# Nanobody swaps against a bacterial glutaredoxin

The target is a bacterial glutaredoxin: MSDVKERIEKILEEHKAVLFMKGTPSFPQCGFSMRASAILQELGADYFAVDVLEDPEIREGIKVFGNWPTIPQLYVNKELLGGSDILMEMFETGELKAALEA

The starting nanobody, numbered sequentially along its chain: QVQLQESGGGLVQAGGSLRLSCAASGSIELFYRLGWYRQAPGKQREFVAISLKRLEFYAGSVKGRFTISRDNAKNTVYLQMNSLEPEDTAVYYCNVRNPYYSYWGQGTQVTVSA

A model of the two together, with the target as the first chain:
Amino acid sequence: MSDVKERIEKILEEHKAVLFMKGTPSFPQCGFSMRASAILQELGADYFAVDVLEDPEIREGIKVFGNWPTIPQLYVNKELLGGSDILMEMFETGELKAALEA
Amino acid sequence: QVQLQESGGGLVQAGGSLRLSCAASGSIELFYRLGWYRQAPGKQREFVAISLKRLEFYAGSVKGRFTISRDNAKNTVYLQMNSLEPEDTAVYYCNVRNPYYSYWGQGTQVTVSA
């Protein structure tokens, strides 16, 4: 089991909702991360943000962990919901609110 | 490319139950998200139930009455529908999704009579 996988698993155990993003919610560093964090803020979601620009091992490790090629990635109850485009779709349909409340 | 075929729809009286099946032509384990959606005449398609590997969630209107499940060995997704109401009348569609592709079935009609 890789060290980075264990680090990601620990973060997911400690927080119900985790957004892996470029930058922080206050200072997003790409438009996709900005949109993902803005969506969560609009919903009033309680989430933990991980700035992958501060941790190259997590930045690459999360893509393998989630089997998902891009950043951002939102996890709820240790399950990947998707990246920026999927989160926007789920927000528009009410799916994201339902997932956060599950 | 994966083909999806829904079955199990039909006419049922209010309070009844139906179980929908969605048979896939390939492995459903390749998709991180499985789902059921529905569309009533003149309305937009709406989500009903979504299954991730360890998390399921539902539209508020069906929560507690419907259950999504899967059988990976049979490459089949299910929707158990209990306590059916006339407002559940719709064409029900199966969907599977990965980061690159989304596949839809042809739909199965569910009609709930008062």
């Amino acid at each position: 089991m890789s060290d980075v996988k264990e680090r990601i698993e620990k973060i997911l155990e400690e927080h119900k909702a985790v957004l892996f993003m470029k930058g922080t919610p206050s200072f997003p560093q790409c438009g996709f991360s900005m949109r993902a964090s803005a969506i969560l803020q609009e919903l009033g979601a309680d989430y933990f943000a991980v700035d992958v620009l501060e941790d190259p091992e997590i930045r690459e490790g999360i893509k393998v962990f989630g089997n998902w090629p891009t950043i951002p990635q939102l996890y709820v109850n240790k399950e990947l919901l998707g990246g920026s485009d999927i989160l926007m779709e789920m927000f528009e349909t009410g799916e994201l609110k339902a997932a956060l409340e599950a | 490319q994966v083909q999806l075929q829904e079955s199990g729809g039909g006419l049922v009286q209010a309070g009844g139950s139906l179980r929908l099946s969605c048979a896939a032509s390939g492995s459903i384990e390749l998709f991180y998200r499985l789902g059921w959606y529905r569309q009533a005449p003149g309305k937009q398609r709406e989500f009903v139930a979504i299954s991730l590997k360890r998390l399921e969630f539902y539209a508020g209107s069906v929560k507690g009455r419907f259950t999504i499940s899967r059988d990976n060995a049979k490459n089949t997704v299910y929707l158990q529908m209990n306590s059916l109401e006339p407002e559940d009348t719709a064409v029900y569609y199966c969907n599977v999704r990965n980061p690159y592709y989304s596949y839809w079935g042809q739909g199965t009609q569910v009609t709930v009579s008062a």

All structures and effects described here are computed, and none has been confirmed by experiment.

## L52→V

Q: The binder's L52, in CDR2, rests against target E79. Is a gain, a loss or no change predicted from L52→V?

A: A gain, and this design becomes the parent for the next swap. Valine only grazes target E79, L80 and L81. Binder K53 now meets E79 and L55 meets target V76, while R54 packs less. The shorter side chain may let CDR2 settle against this strand.

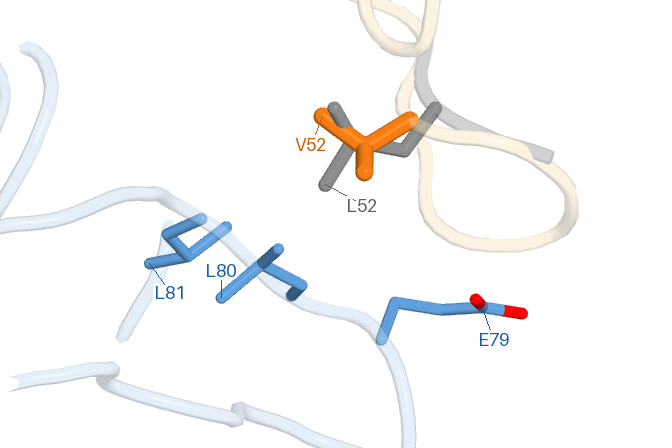
L52→V beside target E79, L80 and L81, with the old side chain gray, the new one orange and target residues blue. Dashes in these pictures mark polar contacts in a single prediction; a bond that most other predictions lack is treated as absent in the text.

## Y32→I and Y58→L

Q: In CDR1, Y32 lies against target W68 and hydrogen-bonds to the target's L81 backbone. In CDR2, Y58 brushes target A98. What are Y32→I and Y58→L likely to do to binding?

A: Likely diminish it greatly, so the parent stays. No reliable pose emerges. Losing Y32's contacts is a plausible cause, but this trial cannot separate the swaps.

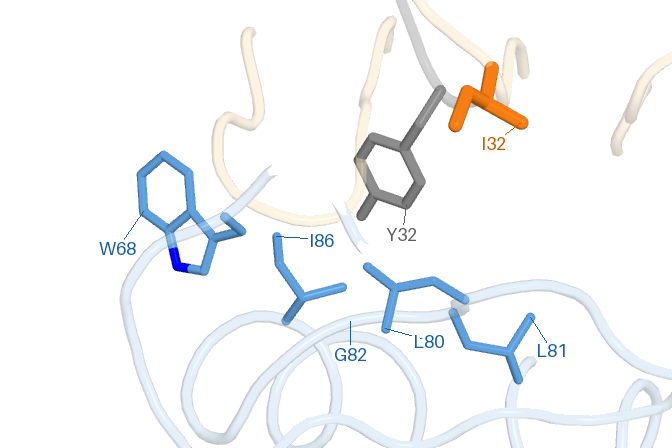
Y32→I with target W68, L81 and nearby residues.

## K53→G and S102→K

Q: K53, in CDR2, leans on target E79, while S102, in CDR3, has no steady contact. Do K53→G and S102→K reduce predicted affinity?

A: No, it seems to increase, and both are kept. G53 just skims E79, K102 grazes target E89, and binder R97 gains contact with target I86. Glycine may relax the loop and lysine may suit the acidic surface, but neither can be credited alone.

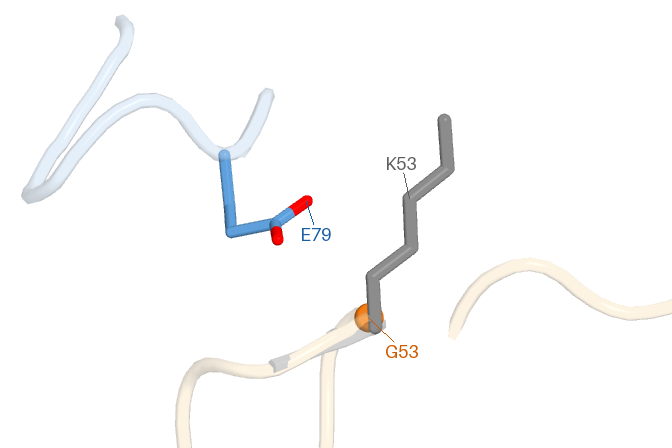
K53→G beside target E79.

## Y32→F and L55→I

Q: Y32 touches target W68 and the L81 backbone, and CDR2's L55 covers target V76 and E79. Is the variant with Y32→F and L55→I predicted to be better, worse or tied?

A: Worse, and both are dropped. F32 contacts target W68, L81 and I86 but has no hydroxyl for the hydrogen bond. I55 keeps E79 and loses V76. Either loss could be responsible.

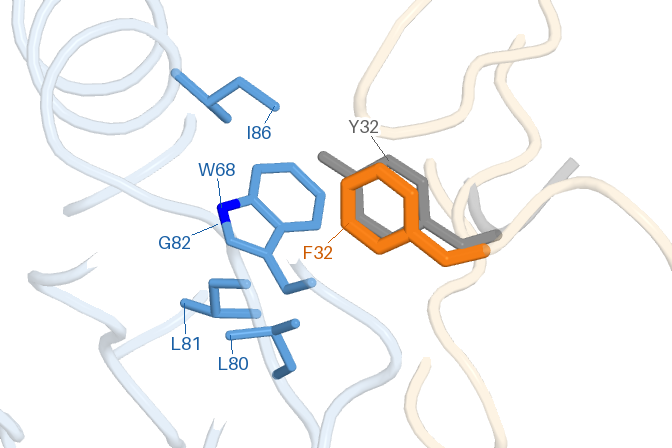
Y32→F among target W68, L81 and I86.

## F57→V

Q: CDR2's F57 spans the target's helical M90, E95, A98 and A99. Could you tell me whether F57→V is likely to hurt the interaction?

A: Yes, it likely does, and the parent stands. Valine reaches only the two alanines, while binder I50 loses target E95 and L55 loses target V76. It seems too small for this patch.

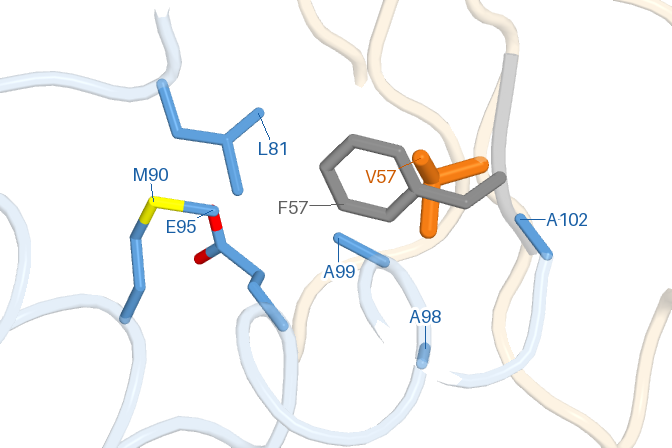
F57→V facing target M90, E95, A98 and A99.

## Y32→I

Q: Y32 engages target W68 and the L81 backbone. Is binding expected to be tighter or looser after Y32→I alone?

A: Much looser, so it is discarded. Isoleucine still touches W68 but offers neither a ring nor a hydrogen bond. This swap could therefore account for the earlier loss alongside Y58→L.

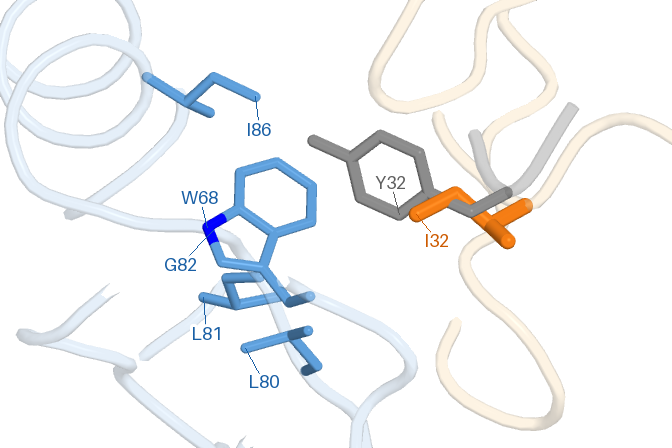
Y32→I near target W68 and L81.

## I50→K

Q: CDR2's I50 sits against target E95. Is the forecast for I50→K a gain, a loss or no change?

A: A large loss, with no dependable pose, and I50 stays. Lysine might seem a natural partner for glutamate, but binder R33 and Y37 already engage E95. Another long, charged side chain may crowd the site.

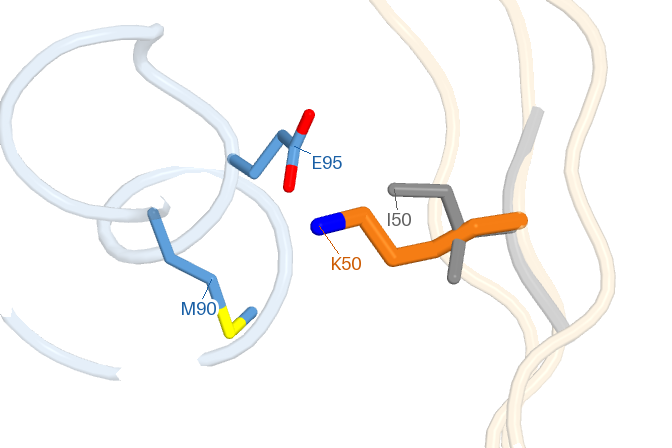
I50→K overlaid on the parent's pose, with target M90 and E95.

## R54→E

Q: CDR2's R54 forms a salt bridge and a backbone hydrogen bond with target E79. What is R54→E likely to do to binding?

A: Likely next to nothing, and the parent is retained. The salt bridge goes, the backbone bond survives, and binder Y32 gains packing with target L81. Tolerating a charge reversal suggests that the bridge contributes little.

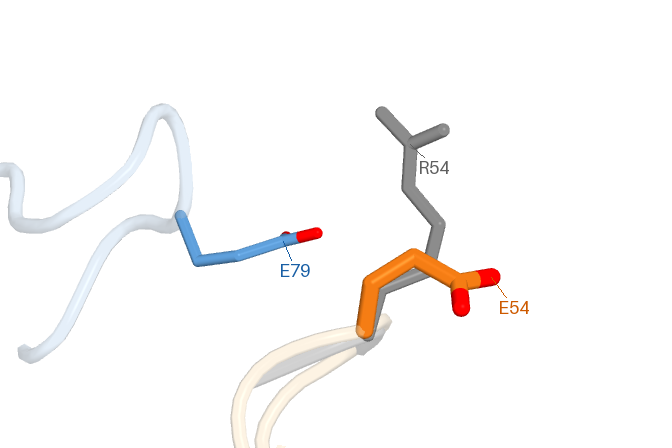
R54→E next to target E79.

## P99→Q

Q: CDR3's P99 touches target W68. Does P99→Q lower the modelled affinity?

A: No, it appears to rise, making this the new parent. Glutamine contacts both W68 and P69 in the target's loop, and binder Y32 gains packing with target L81. A longer, more flexible residue may follow that loop more closely.

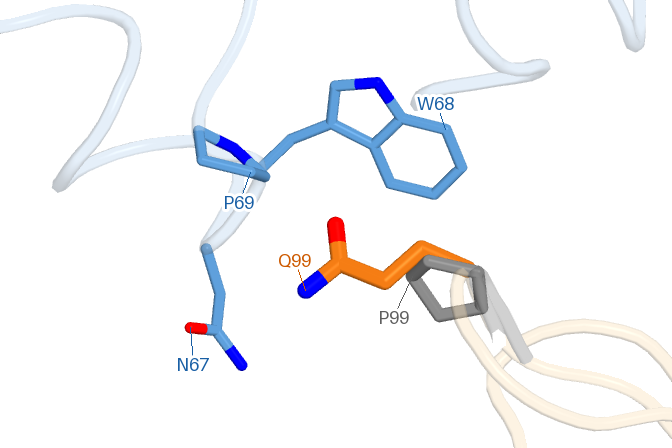
P99→Q by target N67, W68 and P69.

## R33→Y

Q: CDR1's R33 makes a salt bridge with target E95. Would the prediction tag R33→Y as better, worse or a tie?

A: Worse, so R33 remains. Tyrosine hydrogen-bonds to E95, but binder Y32 and R97 lose their packing with target L81 and I86, respectively. A neutral hydrogen bond is probably an incomplete substitute for the charge pair.

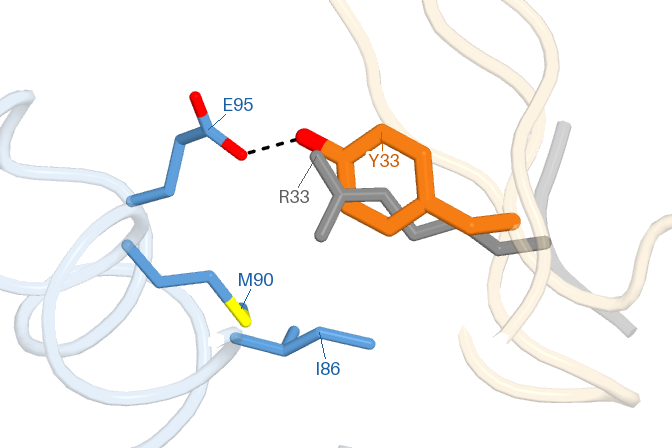
R33→Y with target I86, M90 and E95.

## F57→M

Q: F57 covers target M90, E95, A98 and A99. Is F57→M likely to hurt the interaction?

A: Yes, it probably does, and it is set aside. Like valine, methionine holds only A98 and A99. Hydrophobic character alone seems insufficient, and the ring's breadth may be what reaches M90 and E95.

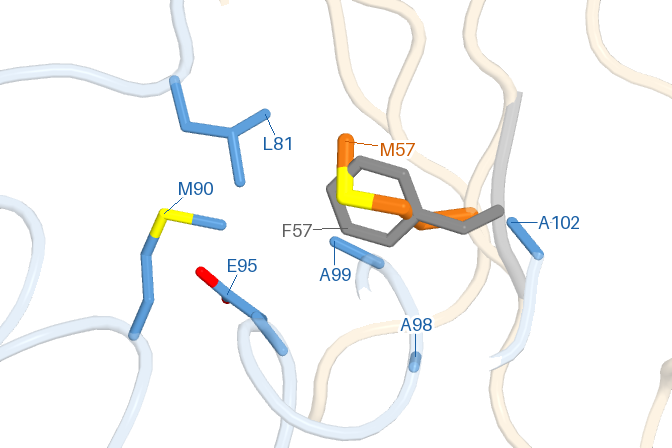
F57→M opposite target M90, E95, A98 and A99.

## G53→V and Y100→F

Q: G53 lightly touches target E79, and CDR3's Y100 skims target P69. Tighter or looser predicted binding after G53→V and Y100→F?

A: Looser, and neither is adopted. V53 presses against E79, F100 has no steady partner, and binder Y32 loses packing with target L81. Valine may strain a turn that suits glycine, though the swaps are not separated.

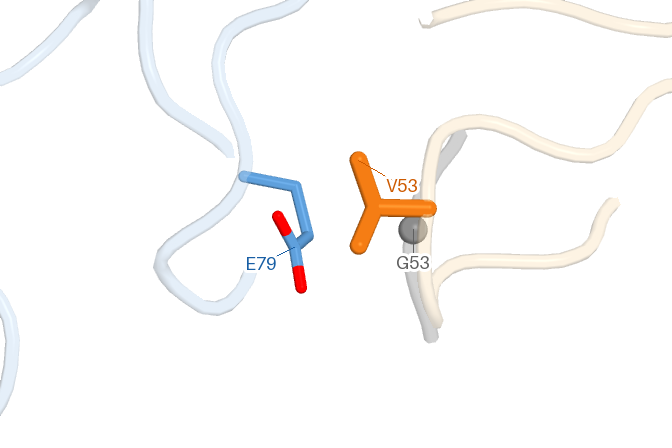
G53→V alongside target E79.

## Y100→K

Q: Y100 has only its faint contact with target P69. Gain, loss or no change expected from Y100→K?

A: Essentially no change, so the parent stays. Lysine finds no lasting contact, suggesting that this position is peripheral. That hints, without proof, that G53→V caused the preceding loss.

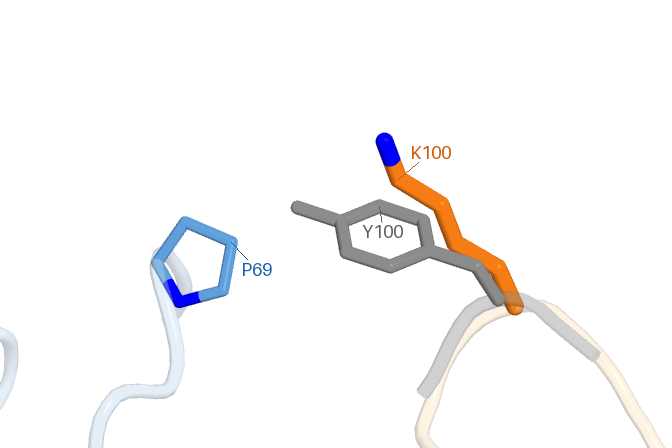
Y100→K near target P69.

## L55→N

Q: L55 lies over target V76 and E79. What is L55→N likely to do to binding?

A: Likely weaken it sharply, and L55 is kept. Asparagine hydrogen-bonds to the backbone of target V76 and N77, but binder F57 slips off target M90 and E95 toward A102. Leucine's nonpolar bulk may hold CDR2 in place in a way these bonds cannot.

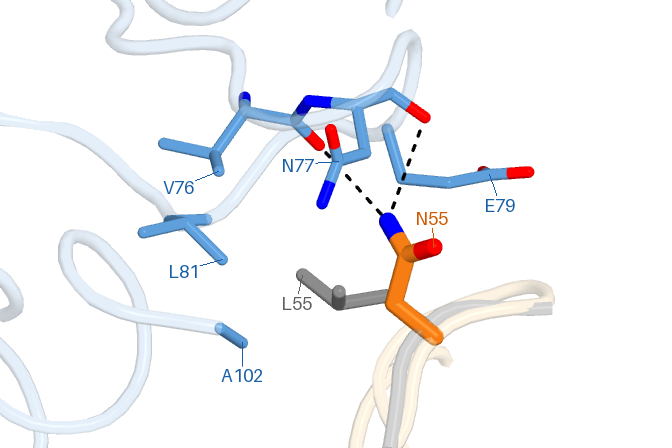
L55→N with target V76, N77 and E79.

## Y32→F and L55→Q

Q: Y32 contacts target W68 and L81, including the backbone bond, and L55 contacts target V76 and E79. Do Y32→F and L55→Q reduce predicted affinity?

A: Yes, steeply, and both are dropped. F32 touches target W68, G82 and I86 without the hydrogen bond. Q55 bonds to the target's V76 backbone and N77, and binder F57 again loses M90 and E95. New salt bridges from binder R33 and R54 evidently do not compensate. The resemblance to L55→N points to position 55, though F32 may contribute.

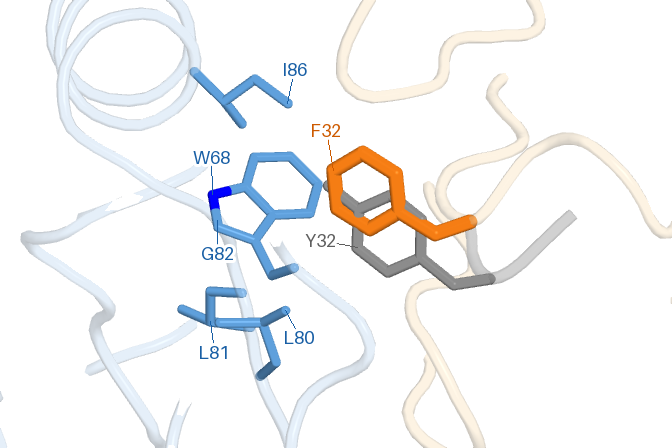
Y32→F with target W68, G82 and I86.

## Y32→V

Q: Y32 rests on target W68 and L81 and bonds to the latter's backbone. Is Y32→V modelled as better, worse or a tie?

A: Worse, leaving the parent unchanged. Valine makes no steady contact, probably because it is too short. The contacts do not explain why its penalty is milder than isoleucine's was in an earlier parent.

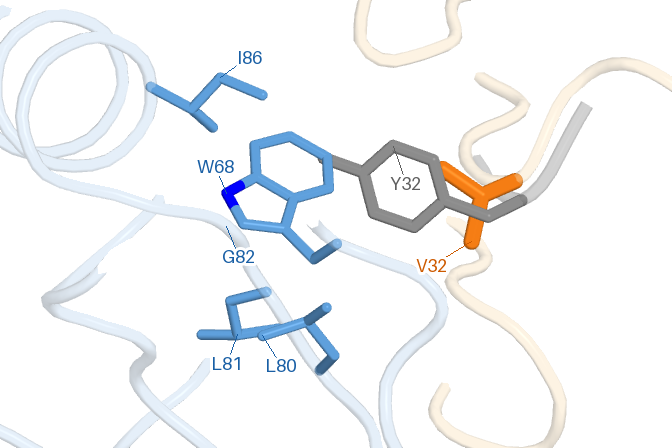
Y32→V across from target W68 and L81.

## R97→G

Q: CDR3's R97 lies along target I86 and forms a salt bridge with target E89. Would you expect R97→G to hurt the interaction?

A: Yes, severely: the prediction settles on no trustworthy pose, and R97 stays. Glycine removes both the charge and the long stem facing this helix, and may also loosen CDR3.

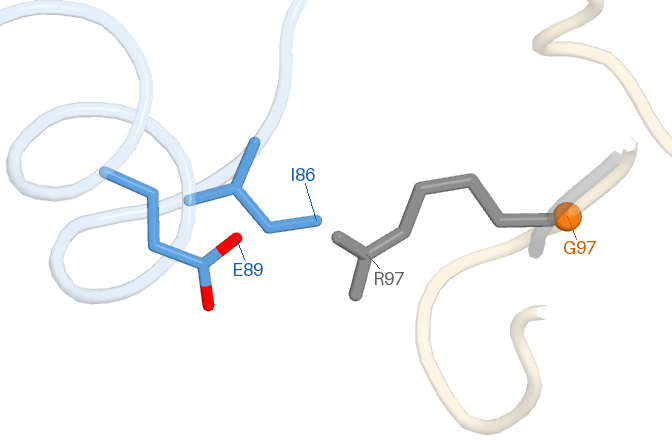
R97→G overlaid on the parent's pose, with target I86 and E89.

## Y58→W

Q: Y58 only brushes target A98. Is binding predicted to be tighter or looser after Y58→W?

A: Neither, really, and the swap is not carried forward. Tryptophan makes the same glancing contact, so its extra bulk probably points away from the target.

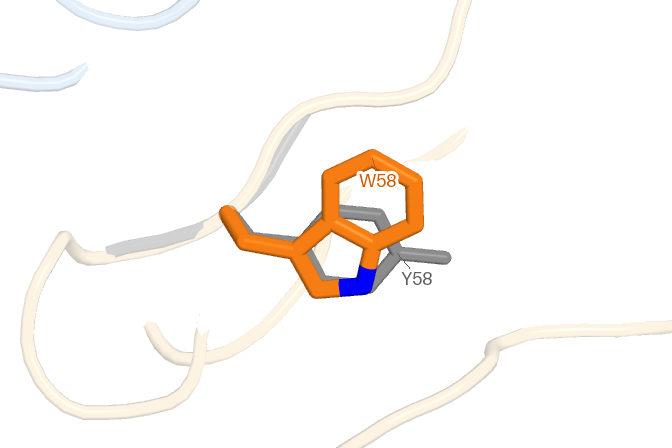
Y58→W, with no target residue close enough to draw.

## R33→V

Q: R33 pairs with target E95. Is a gain, a loss or no change predicted from R33→V?

A: A large loss, so the parent stands. Valine merely grazes target I86. Binder Y32 shifts its hydrogen bond from target L81 to L80, R54 loses its backbone bond to target E79, and L55 leaves target V76. Unlike tyrosine, valine offers E95 nothing, which may explain the steeper drop.

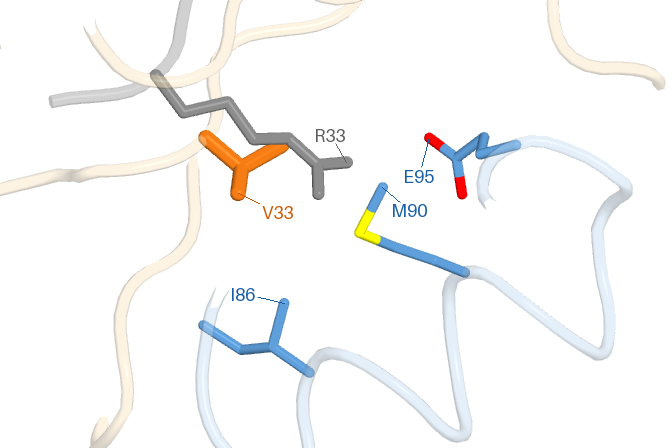
R33→V near target I86, M90 and E95.

## The final design and what the target wants

The best design carries L52→V, K53→G, P99→Q and S102→K. It has a confidently modelled interface and is predicted to bind far better than the start.

Its sequence: QVQLQESGGGLVQAGGSLRLSCAASGSIELFYRLGWYRQAPGKQREFVAISVGRLEFYAGSVKGRFTISRDNAKNTVYLQMNSLEPEDTAVYYCNVRNQYYKYWGQGTQVTVSA

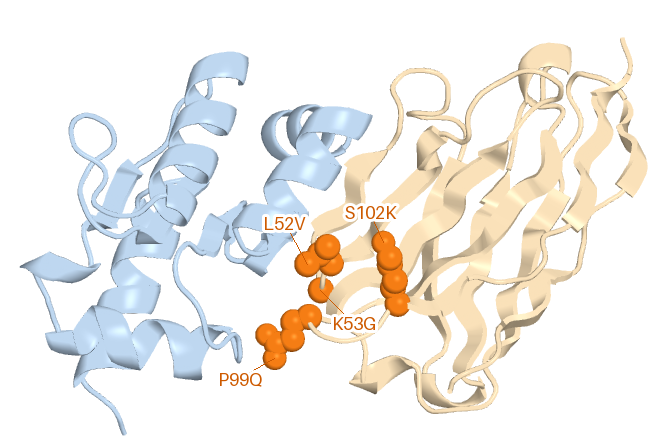
The final complex, with the target pale blue, the binder pale orange and the changed side chains as orange spheres.

On the target's helices, the predictions favor arginines at binder positions 33 and 97, paired with target E95 and E89. They also favor phenylalanine at 57, spanning target M90 to A99, and isoleucine over lysine at 50. The binder's framework Y37 and F47 contact this region too, but remain untested.

Along the target's strands and W68 loop, they favor tyrosine at binder position 32, with its ring and backbone hydrogen bond, leucine at 55, a compact valine at 52 and glutamine at 99. G53 and K102 are supported only as a pair. Binder positions 54, 58 and 100 tolerate the single swaps tried.

The predictions argue against removing either anchoring arginine, replacing the rings at 32 and 57 with aliphatic side chains, or trading nonpolar packing at 50 and 55 for charged or polar groups.